Scientist: The target is an (S)-ureidoglycine aminohydrolase cupin domain-containing protein from Pseudomonadota.
Target sequence: MAIKKFGTYKAPNVAPITEDLDWWTPVEGKPTMKTWIENATADGQYLTGYWEATPGSYRVTYGVDEFIHMFEGKVTLTADGEAPQHFQAGDTFQIEKGWTGIWKTEETVRKCFAIRVS
Starting binder, a minibinder: MESVEELFAESGKSDREIIELASRAFDRFYERKSGQVSPEMARRLRIWRVQFRLMLLSGATLEQLRRFYRKLRRKLSREDREEFFRAIEEALRQ

The predicted pose of the binder on its target:
Amino acid sequence: MAIKKFGTYKAPNVAPITEDLDWWTPVEGKPTMKTWIENATADGQYLTGYWEATPGSYRVTYGVDEFIHMFEGKVTLTADGEAPQHFQAGDTFQIEKGWTGIWKTEETVRKCFAIRVS
Amino acid sequence: MESVEELFAESGKSDREIIELASRAFDRFYERKSGQVSPEMARRLRIWRVQFRLMLLSGATLEQLRRFYRKLRRKLSREDREEFFRAIEEALRQ
Repeated sequence: MAIKKFGTYKAPNVAPITEDLDWWTPVEGKPTMKTWIENATADGQYLTGYWEATPGSYRVTYGVDEFIHMFEGKVTLTADGEAPQHFQAGDTFQIEKGWTGIWKTEETVRKCFAIRVS
Repeated sequence: MESVEELFAESGKSDREIIELASRAFDRFYERKSGQVSPEMARRLRIWRVQFRLMLLSGATLEQLRRFYRKLRRKLSREDREEFFRAIEEALRQ
């Protein structure tokens, strides 16, 4: 068993995925994202790392729960048929499996995340 | 059959079934290849396996799967692309 030290959100230890995650669909503006998987367990079922997104909107369905802490930025999350919710730098929140809606990046987001894949 | 688009169209399976079977085909491909490639490629294959699982769990469309597949192919050798395509082909015929 070991302690795994990540890079910082400004200097991750791994190369990013620089293409958009394919189940995220751009719907407004020209958003981009980068994803750093700092750790994936050997079975591939627990992932932790960093993520960045530039201003713009994506439509997304969450097939997993995701823990989020925001270091920078502002985001508005609007579930289908519901009022928008606003989050910003310093906020910690979780998006639950089944959530479907619009992720609107208002100011470039930099966050850490944890997901458990089934 | 020469393209993944034709293979999917001719399978007779639902979009969901195709995505599930492609994900399982990638798992089999991954298990064969992960010990035979560079450390950099092995890490990339691990991440792609996770991305397949996330696409399945998050309700990705078949068009999103096709785009992911095209991106993935650009990073594989010709031999590996052919091997993975055959794994998908085998999975869809079962």
Every structure and every outcome here is computed from modelled interfaces; none has been measured in an experiment. The starting binder is the first current lead. Would the L57Q design, with its substitution on helix 3, be preferred over it for engaging the target?

Colleague: No, the current lead is predicted to bind better, by a wide margin. Leu57 of the binder sits against the target's Gly63. Gln57 still reaches Gly63 and adds Val117, and the binder's Ser58 gains a hydrogen bond to Trp23. More contacts, then, but a worse prediction. A likely reason is that a polar side chain gives up more than it gains beside nonpolar neighbors such as Val117. The starting binder stays in the lead.

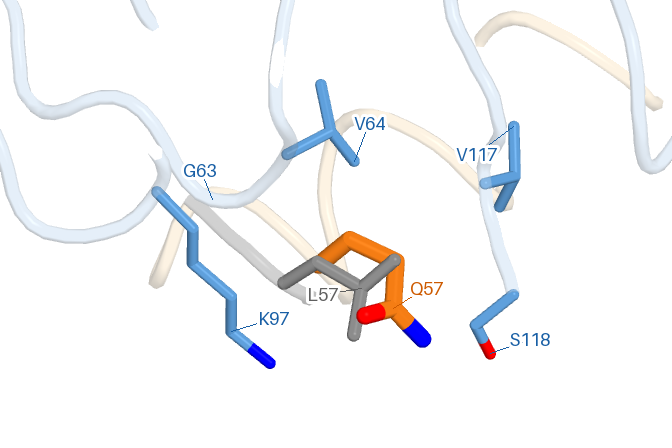
L57Q in close-up, with the old side chain in gray, the new one in orange and target residues, including Gly63 and Val117, in blue. Here and below, any dashes link polar atoms that lie close in one sampled model; the text counts only contacts that most of the models share.

Scientist: Next is helix 4. True or false: R74Y would boost the binder's affinity for the target.

Colleague: False; affinity is predicted to go down. Arg74 only grazes the target's Glu19, and Tyr74 has no lasting contact at all. Elsewhere, the binder's Ser58 gains a hydrogen bond to Trp23, while its Arg53 loses its packing against Val117. Arginine's positive charge suits a neighboring glutamate and tyrosine has none to offer, which may be part of the cost. The lead is unchanged.

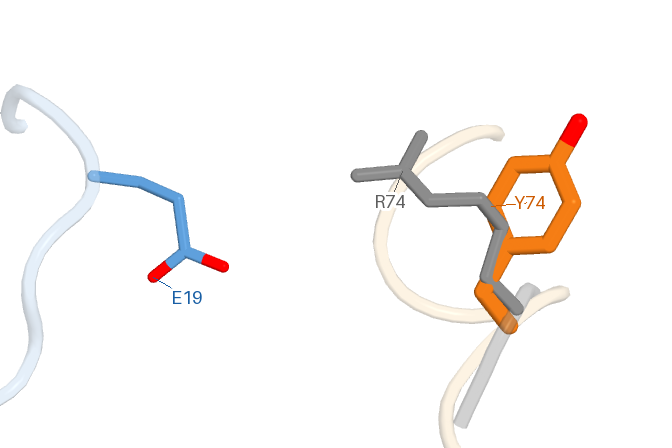
R74Y in close-up, with the target's Glu19.

Scientist: Also on helix 4, F68L. Assuming that design were built, would it beat the current lead at binding the target?

Colleague: Probably not; it is predicted to fall short. Phe68 lies against the target's Asp22, whereas Leu68 hardly reaches it. Both side chains are nonpolar, so the difference probably comes from size: leucine is smaller and covers less of the surface there. Phe68 stays.

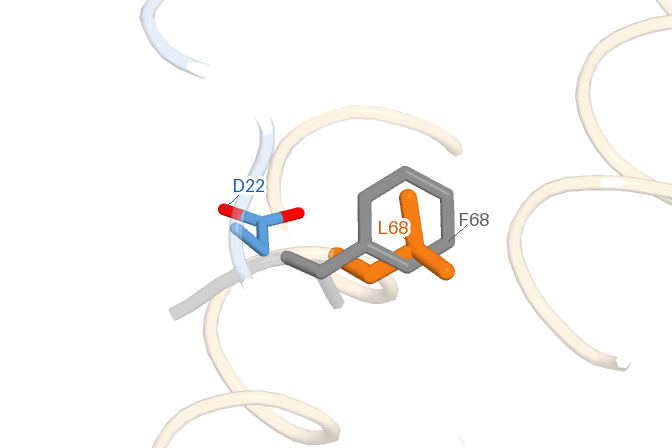
F68L in close-up, with the target's Asp22.

Scientist: Back on helix 3, would the L54M design be preferred over the current lead?

Colleague: No; neither is predicted to bind better. Leu54 packs against the target's Trp23, Val64 and Ile115, and Met54 touches the same three. Both side chains are nonpolar and similar in bulk, which probably explains why the swap makes so little difference. With no gain, Leu54 is kept.

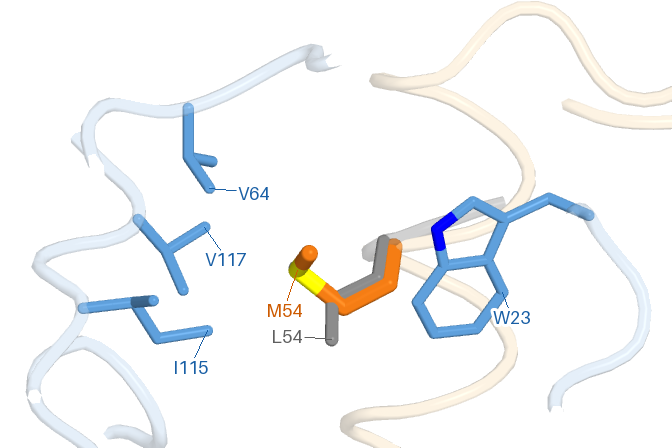
L54M in close-up, with the target's Trp23, Val64, Ile115 and Val117.

Scientist: True or false: K71Y, on helix 4, would boost the binder's affinity.

Colleague: False; affinity is predicted to drop sharply. Lys71 packs against the target's Glu19 and forms a salt bridge with Asp22. With Tyr71 the model no longer places the binder reliably, so there are no new contacts worth reading. The chemistry still suggests a reason: this patch of the target is acidic, and tyrosine lacks the positive charge that lysine brings to it. Lys71 stays.

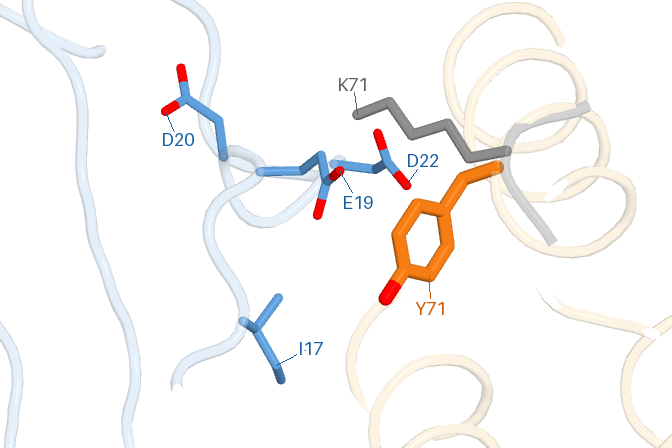
K71Y in close-up, with the target's Ile17, Glu19, Asp20 and Asp22.

Scientist: Assuming the S58H design were built, would it beat the current lead? That one is on helix 3.

Colleague: Most likely not; it is predicted to fall far short. Ser58 is small, packs against the target's Trp23 and hydrogen-bonds to the backbone of Gly63. His58 leaves the model without a dependable pose. Histidine is much larger, so it may simply not fit where serine does. The lead keeps Ser58.

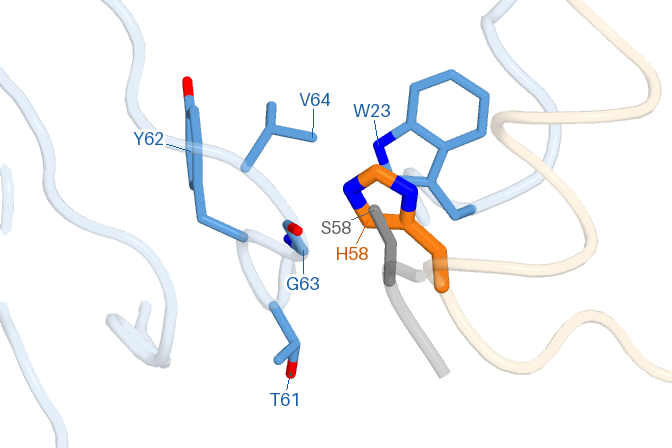
S58H in close-up, with the target's Trp23, Thr61, Tyr62, Gly63 and Val64.

Scientist: Q36K lies in a loop of the binder. Would that design be preferred over the current lead?

Colleague: No; the two are predicted to bind equally well. Gln36 has no steady contact with the target, and neither does Lys36. The added positive charge has nothing nearby to act on, so a level result is unsurprising. Gln36 remains.

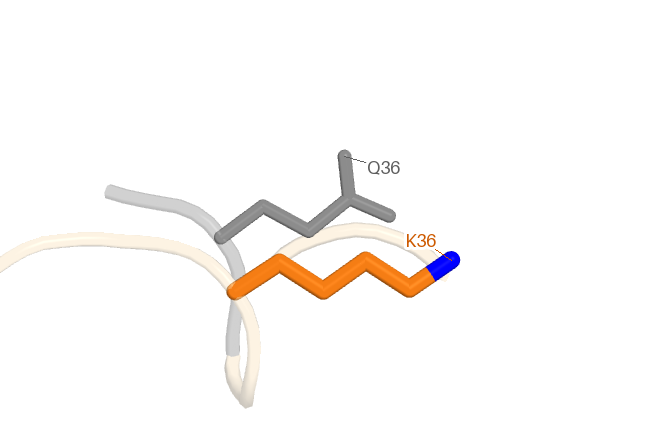
Q36K in close-up, where no target residue is close enough to be drawn.

Scientist: True or false: Q51R, on helix 3, would boost affinity.

Colleague: False; affinity is predicted to stay level. Gln51 lightly touches the target's Ile17, Leu21 and Trp23. Arg51 packs more firmly, but only on Ile17. Ser58 gains a hydrogen bond to Trp23, while the binder's Gln64 loses both its packing on Asp22 and its hydrogen bond to Thr25. The gains and losses may roughly cancel. Gln51 stays for now.

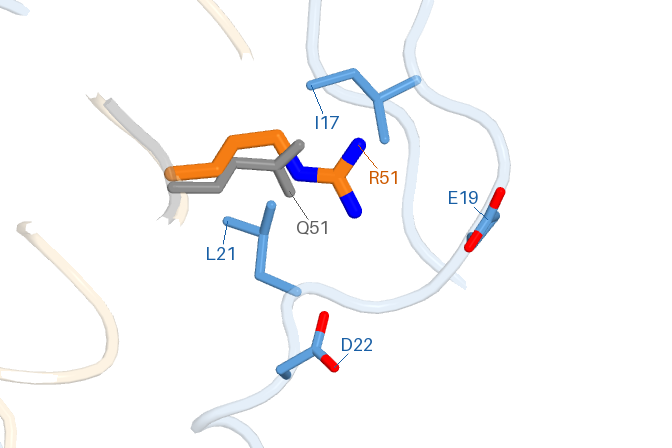
Q51R in close-up, with the target's Ile17, Glu19, Leu21 and Asp22.

Scientist: One turn earlier on that helix is V50E. Assuming it were built, would it beat the current lead?

Colleague: Probably not; a large loss is predicted. Val50 packs against the target's Gly44 and Leu47. With Glu50 the model has no trustworthy pose to compare. A charged side chain is a poor match for a nonpolar neighbor like Leu47, and that is the likeliest cause. Val50 is retained.

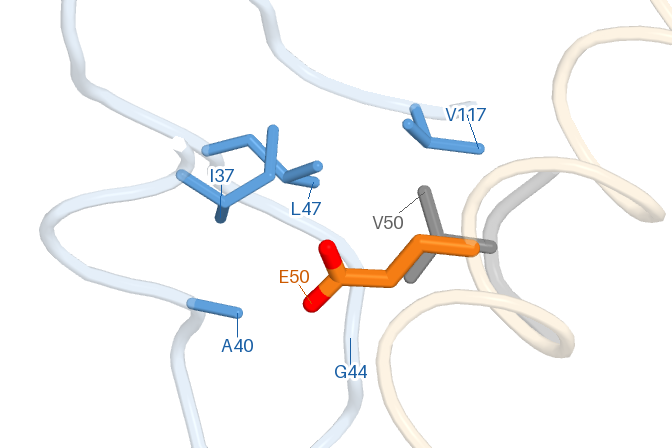
V50E in close-up, laid onto the earlier design's pose, with the target's Ile37, Ala40, Gly44, Leu47 and Val117.

Scientist: Would the M55P design, again on helix 3, be preferred for engaging the target?

Colleague: No, the current lead is predicted to bind much better. Met55 packs against the target's Asp22 and Trp23, and with Pro55 the placement becomes unreliable. Proline tends to disrupt a helix when it falls in the middle of one, so the damage may be to the binder's own shape as much as to this contact. Met55 stays.

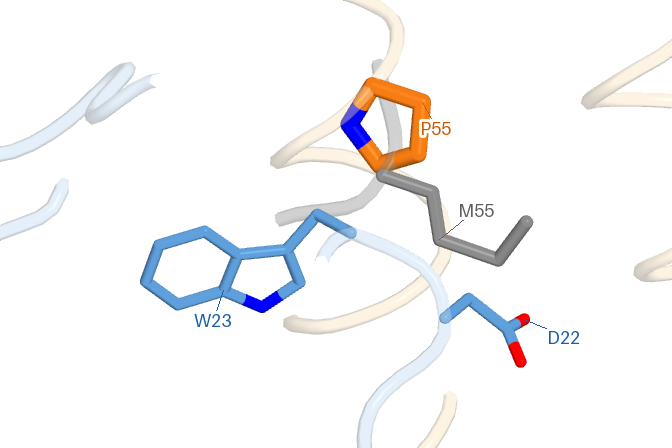
M55P in close-up, with the target's Asp22 and Trp23.

Scientist: True or false: L56Y, the next residue along, would boost affinity.

Colleague: True, affinity is predicted to go up. The contacts don't say why: neither Leu56 nor Tyr56 has a steady contact with the target, and no other contact is recorded as changing. The benefit could be indirect, but nothing here shows how. L56Y is carried forward, and the starting binder with Tyr56 becomes the current lead.

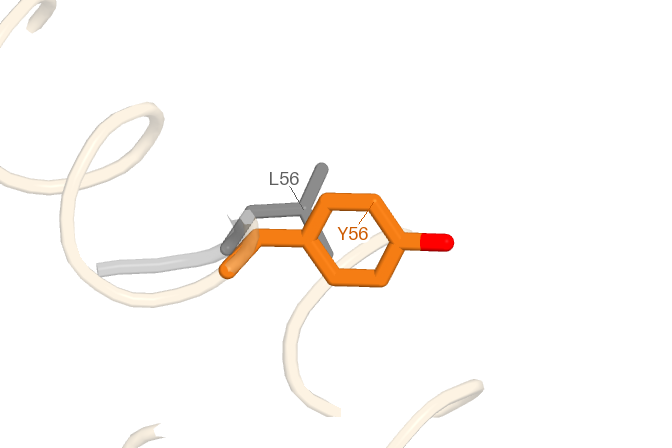
L56Y in close-up, where no target residue is close enough to be drawn.

Scientist: On helix 4 of that new lead, assuming R67N were built, would it come out ahead?

Colleague: Probably not; they are predicted to be even. Arg67 only brushes the target's Asp22, and Asn67 does the same. Losing a positive charge near an aspartate might be expected to hurt, but a contact this slight probably contributes little. Arg67 is kept.

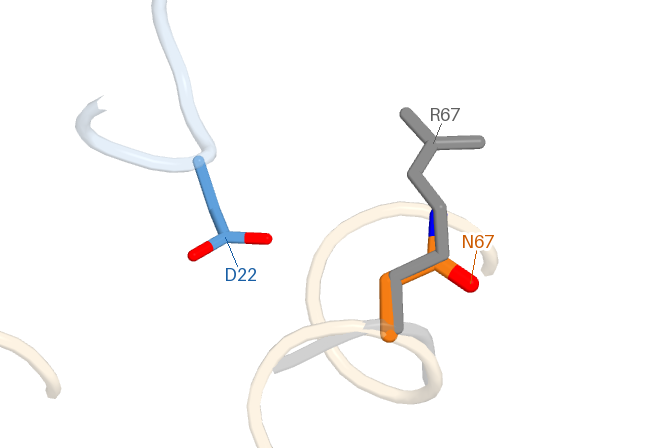
R67N in close-up, with the target's Asp22.

Scientist: Position 51 again, this time as Q51F. Would that design be preferred over the current lead?

Colleague: Yes, it is predicted to bind better. Gln51 makes only light contact with the target's Ile17, Leu21 and Trp23, while Phe51 packs properly against all three. The binder's Arg46 also picks up packing on Ala42, though Met55 lets go of Asp22. A large aromatic side chain suits this nonpolar cluster, which is probably why phenylalanine helps where arginine made no difference. Q51F joins L56Y in the current lead.

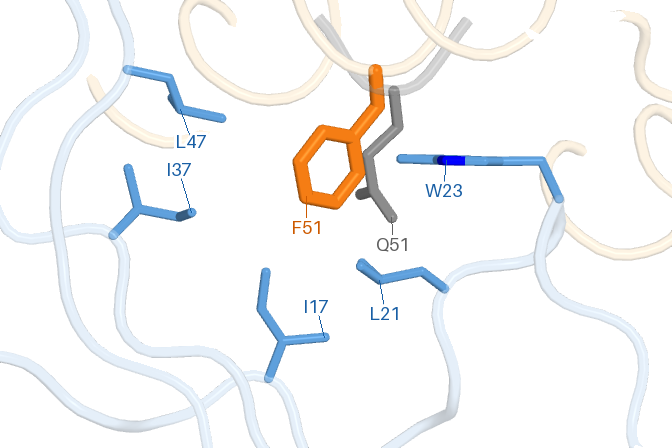
Q51F in close-up, with the target's Ile17, Leu21, Trp23, Ile37 and Leu47.

Scientist: True or false: V50I would boost the affinity of that lead.

Colleague: False; affinity is predicted to stay level. Val50 packs on the target's Gly44 and Leu47; Ile50 keeps both and adds Ala40. The extra bulk is accepted but seems to earn nothing measurable in the prediction. Val50 remains.

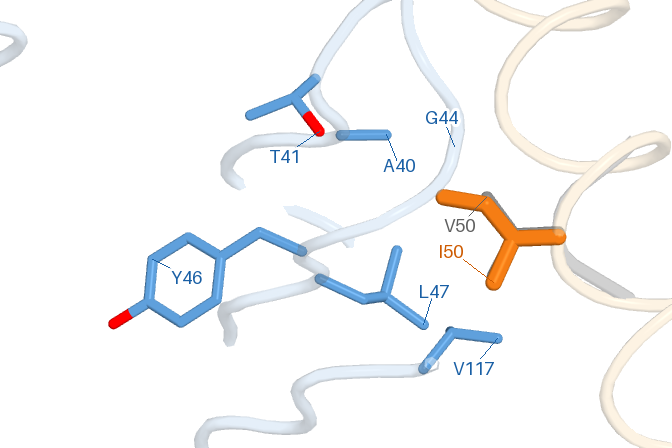
V50I in close-up, with the target's Ala40, Thr41, Gly44, Tyr46, Leu47 and Val117.

Scientist: Assuming the R46L design were built, would it beat the current lead? It is on helix 3 too.

Colleague: Most likely, yes; it is predicted to bind better. Arg46 packs against the target's Ala42, and Leu46 packs there as well, so the list of contacts doesn't account for the gain. One plausible reason is that an uncharged, nonpolar side chain is a better partner for alanine. The current lead now carries L56Y + Q51F + R46L.

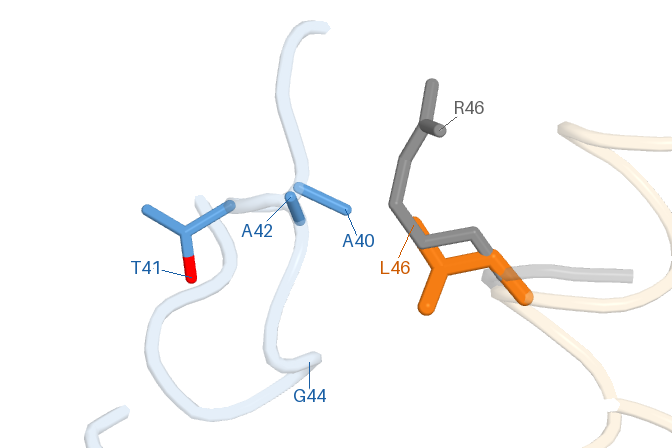
R46L in close-up, with the target's Ala40, Thr41, Ala42 and Gly44.

Scientist: Would the Q64I design, on helix 4, be preferred over that lead?

Colleague: No, the current lead is predicted to bind far better. Gln64 packs on the target's Asp22 and Trp23, and hydrogen-bonds to Thr25 and to the backbone of Asp22. Ile64 keeps the packing but loses both hydrogen bonds, which a nonpolar side chain cannot make. That loss is the likely cause. Gln64 stays.

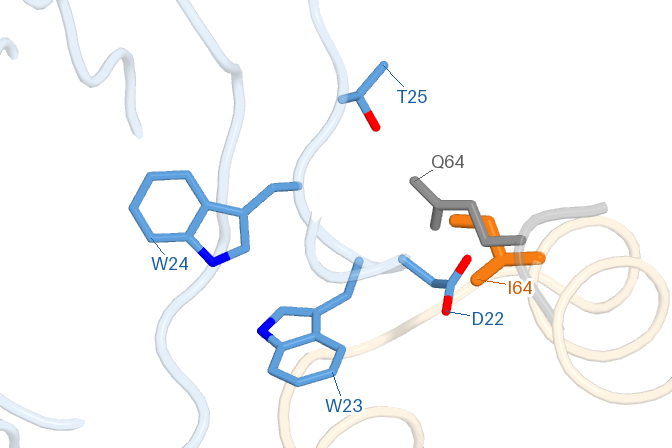
Q64I in close-up, with the target's Asp22, Trp23, Trp24 and Thr25.

Scientist: True or false: L54I would boost affinity.

Colleague: False; affinity is predicted to stay level. Leu54 packs on the target's Trp23, Val64, Ile115 and Val117, and Ile54 holds only Trp23 and Val117. Meanwhile the binder's Lys71 gains packing on Asp22 and a hydrogen bond to the backbone of Asp20, which may offset the loss. Leu54 stays.

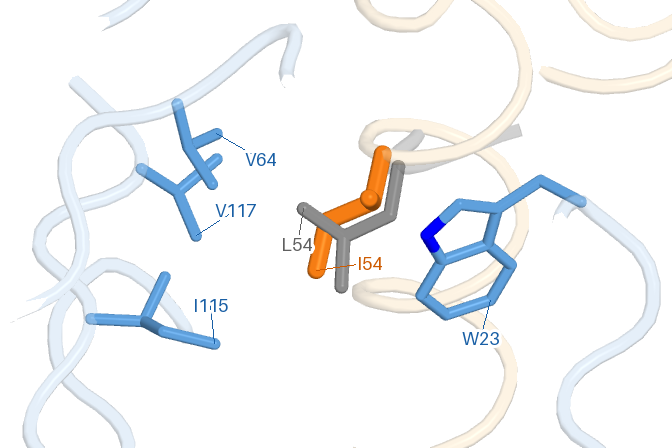
L54I in close-up, with the target's Trp23, Val64, Ile115 and Val117.

Scientist: So which design is the overall best, and how does it compare with the start?

Colleague: It is the starting binder with L56Y + Q51F + R46L. It is predicted to bind far better than the start, and its modelled interface is a confident one.
Best design: MESVEELFAESGKSDREIIELASRAFDRFYERKSGQVSPEMARRLLIWRVFFRLMYLSGATLEQLRRFYRKLRRKLSREDREEFFRAIEEALRQ

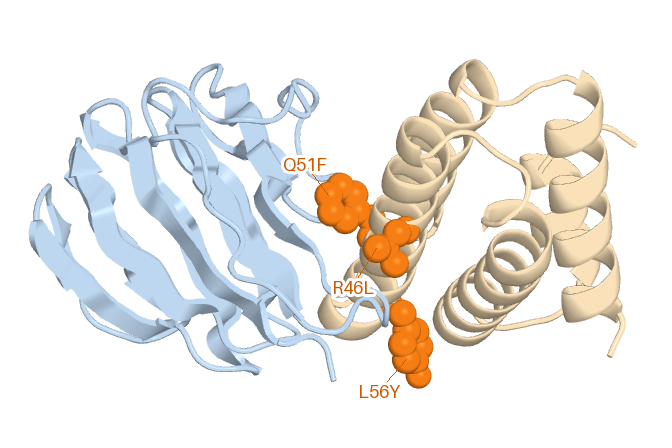
The whole final complex, with the target in pale blue, the binder in pale orange and the side chains that differ from the start as orange spheres.

Scientist: What does this target want from a binder?

Colleague: The predictions favor a mostly nonpolar helix 3 beside a more polar helix 4. On helix 3, position 51 wants a large aromatic to cover Ile17, Leu21 and Trp23; arginine there is no better than glutamine. Position 50 takes valine or isoleucine near Leu47, but not glutamate. Position 54 accepts leucine, methionine or isoleucine, position 57 favors leucine over glutamine, and position 46 favors leucine over arginine. Position 58 wants a small serine rather than histidine, and proline is best avoided at 55.

On helix 4, the predictions favor Gln64 for its hydrogen bonds at Asp22 and Thr25, Lys71 for its positive charge beside Glu19 and Asp22, and Phe68 for its cover over Asp22. Arg74 is preferred to tyrosine, though its contact is slight.

Some points stay open. Tyr56 helps without touching the target, for reasons the contacts don't reveal. Positions 36 and 67 each tolerated the one change tried. Arg43 and Arg49 hydrogen-bond to the target's backbone at Ile37 and Asp43, and Ile47 and Arg53 pack on Ile37 and Val117, but none of these four was varied, so their importance is untested.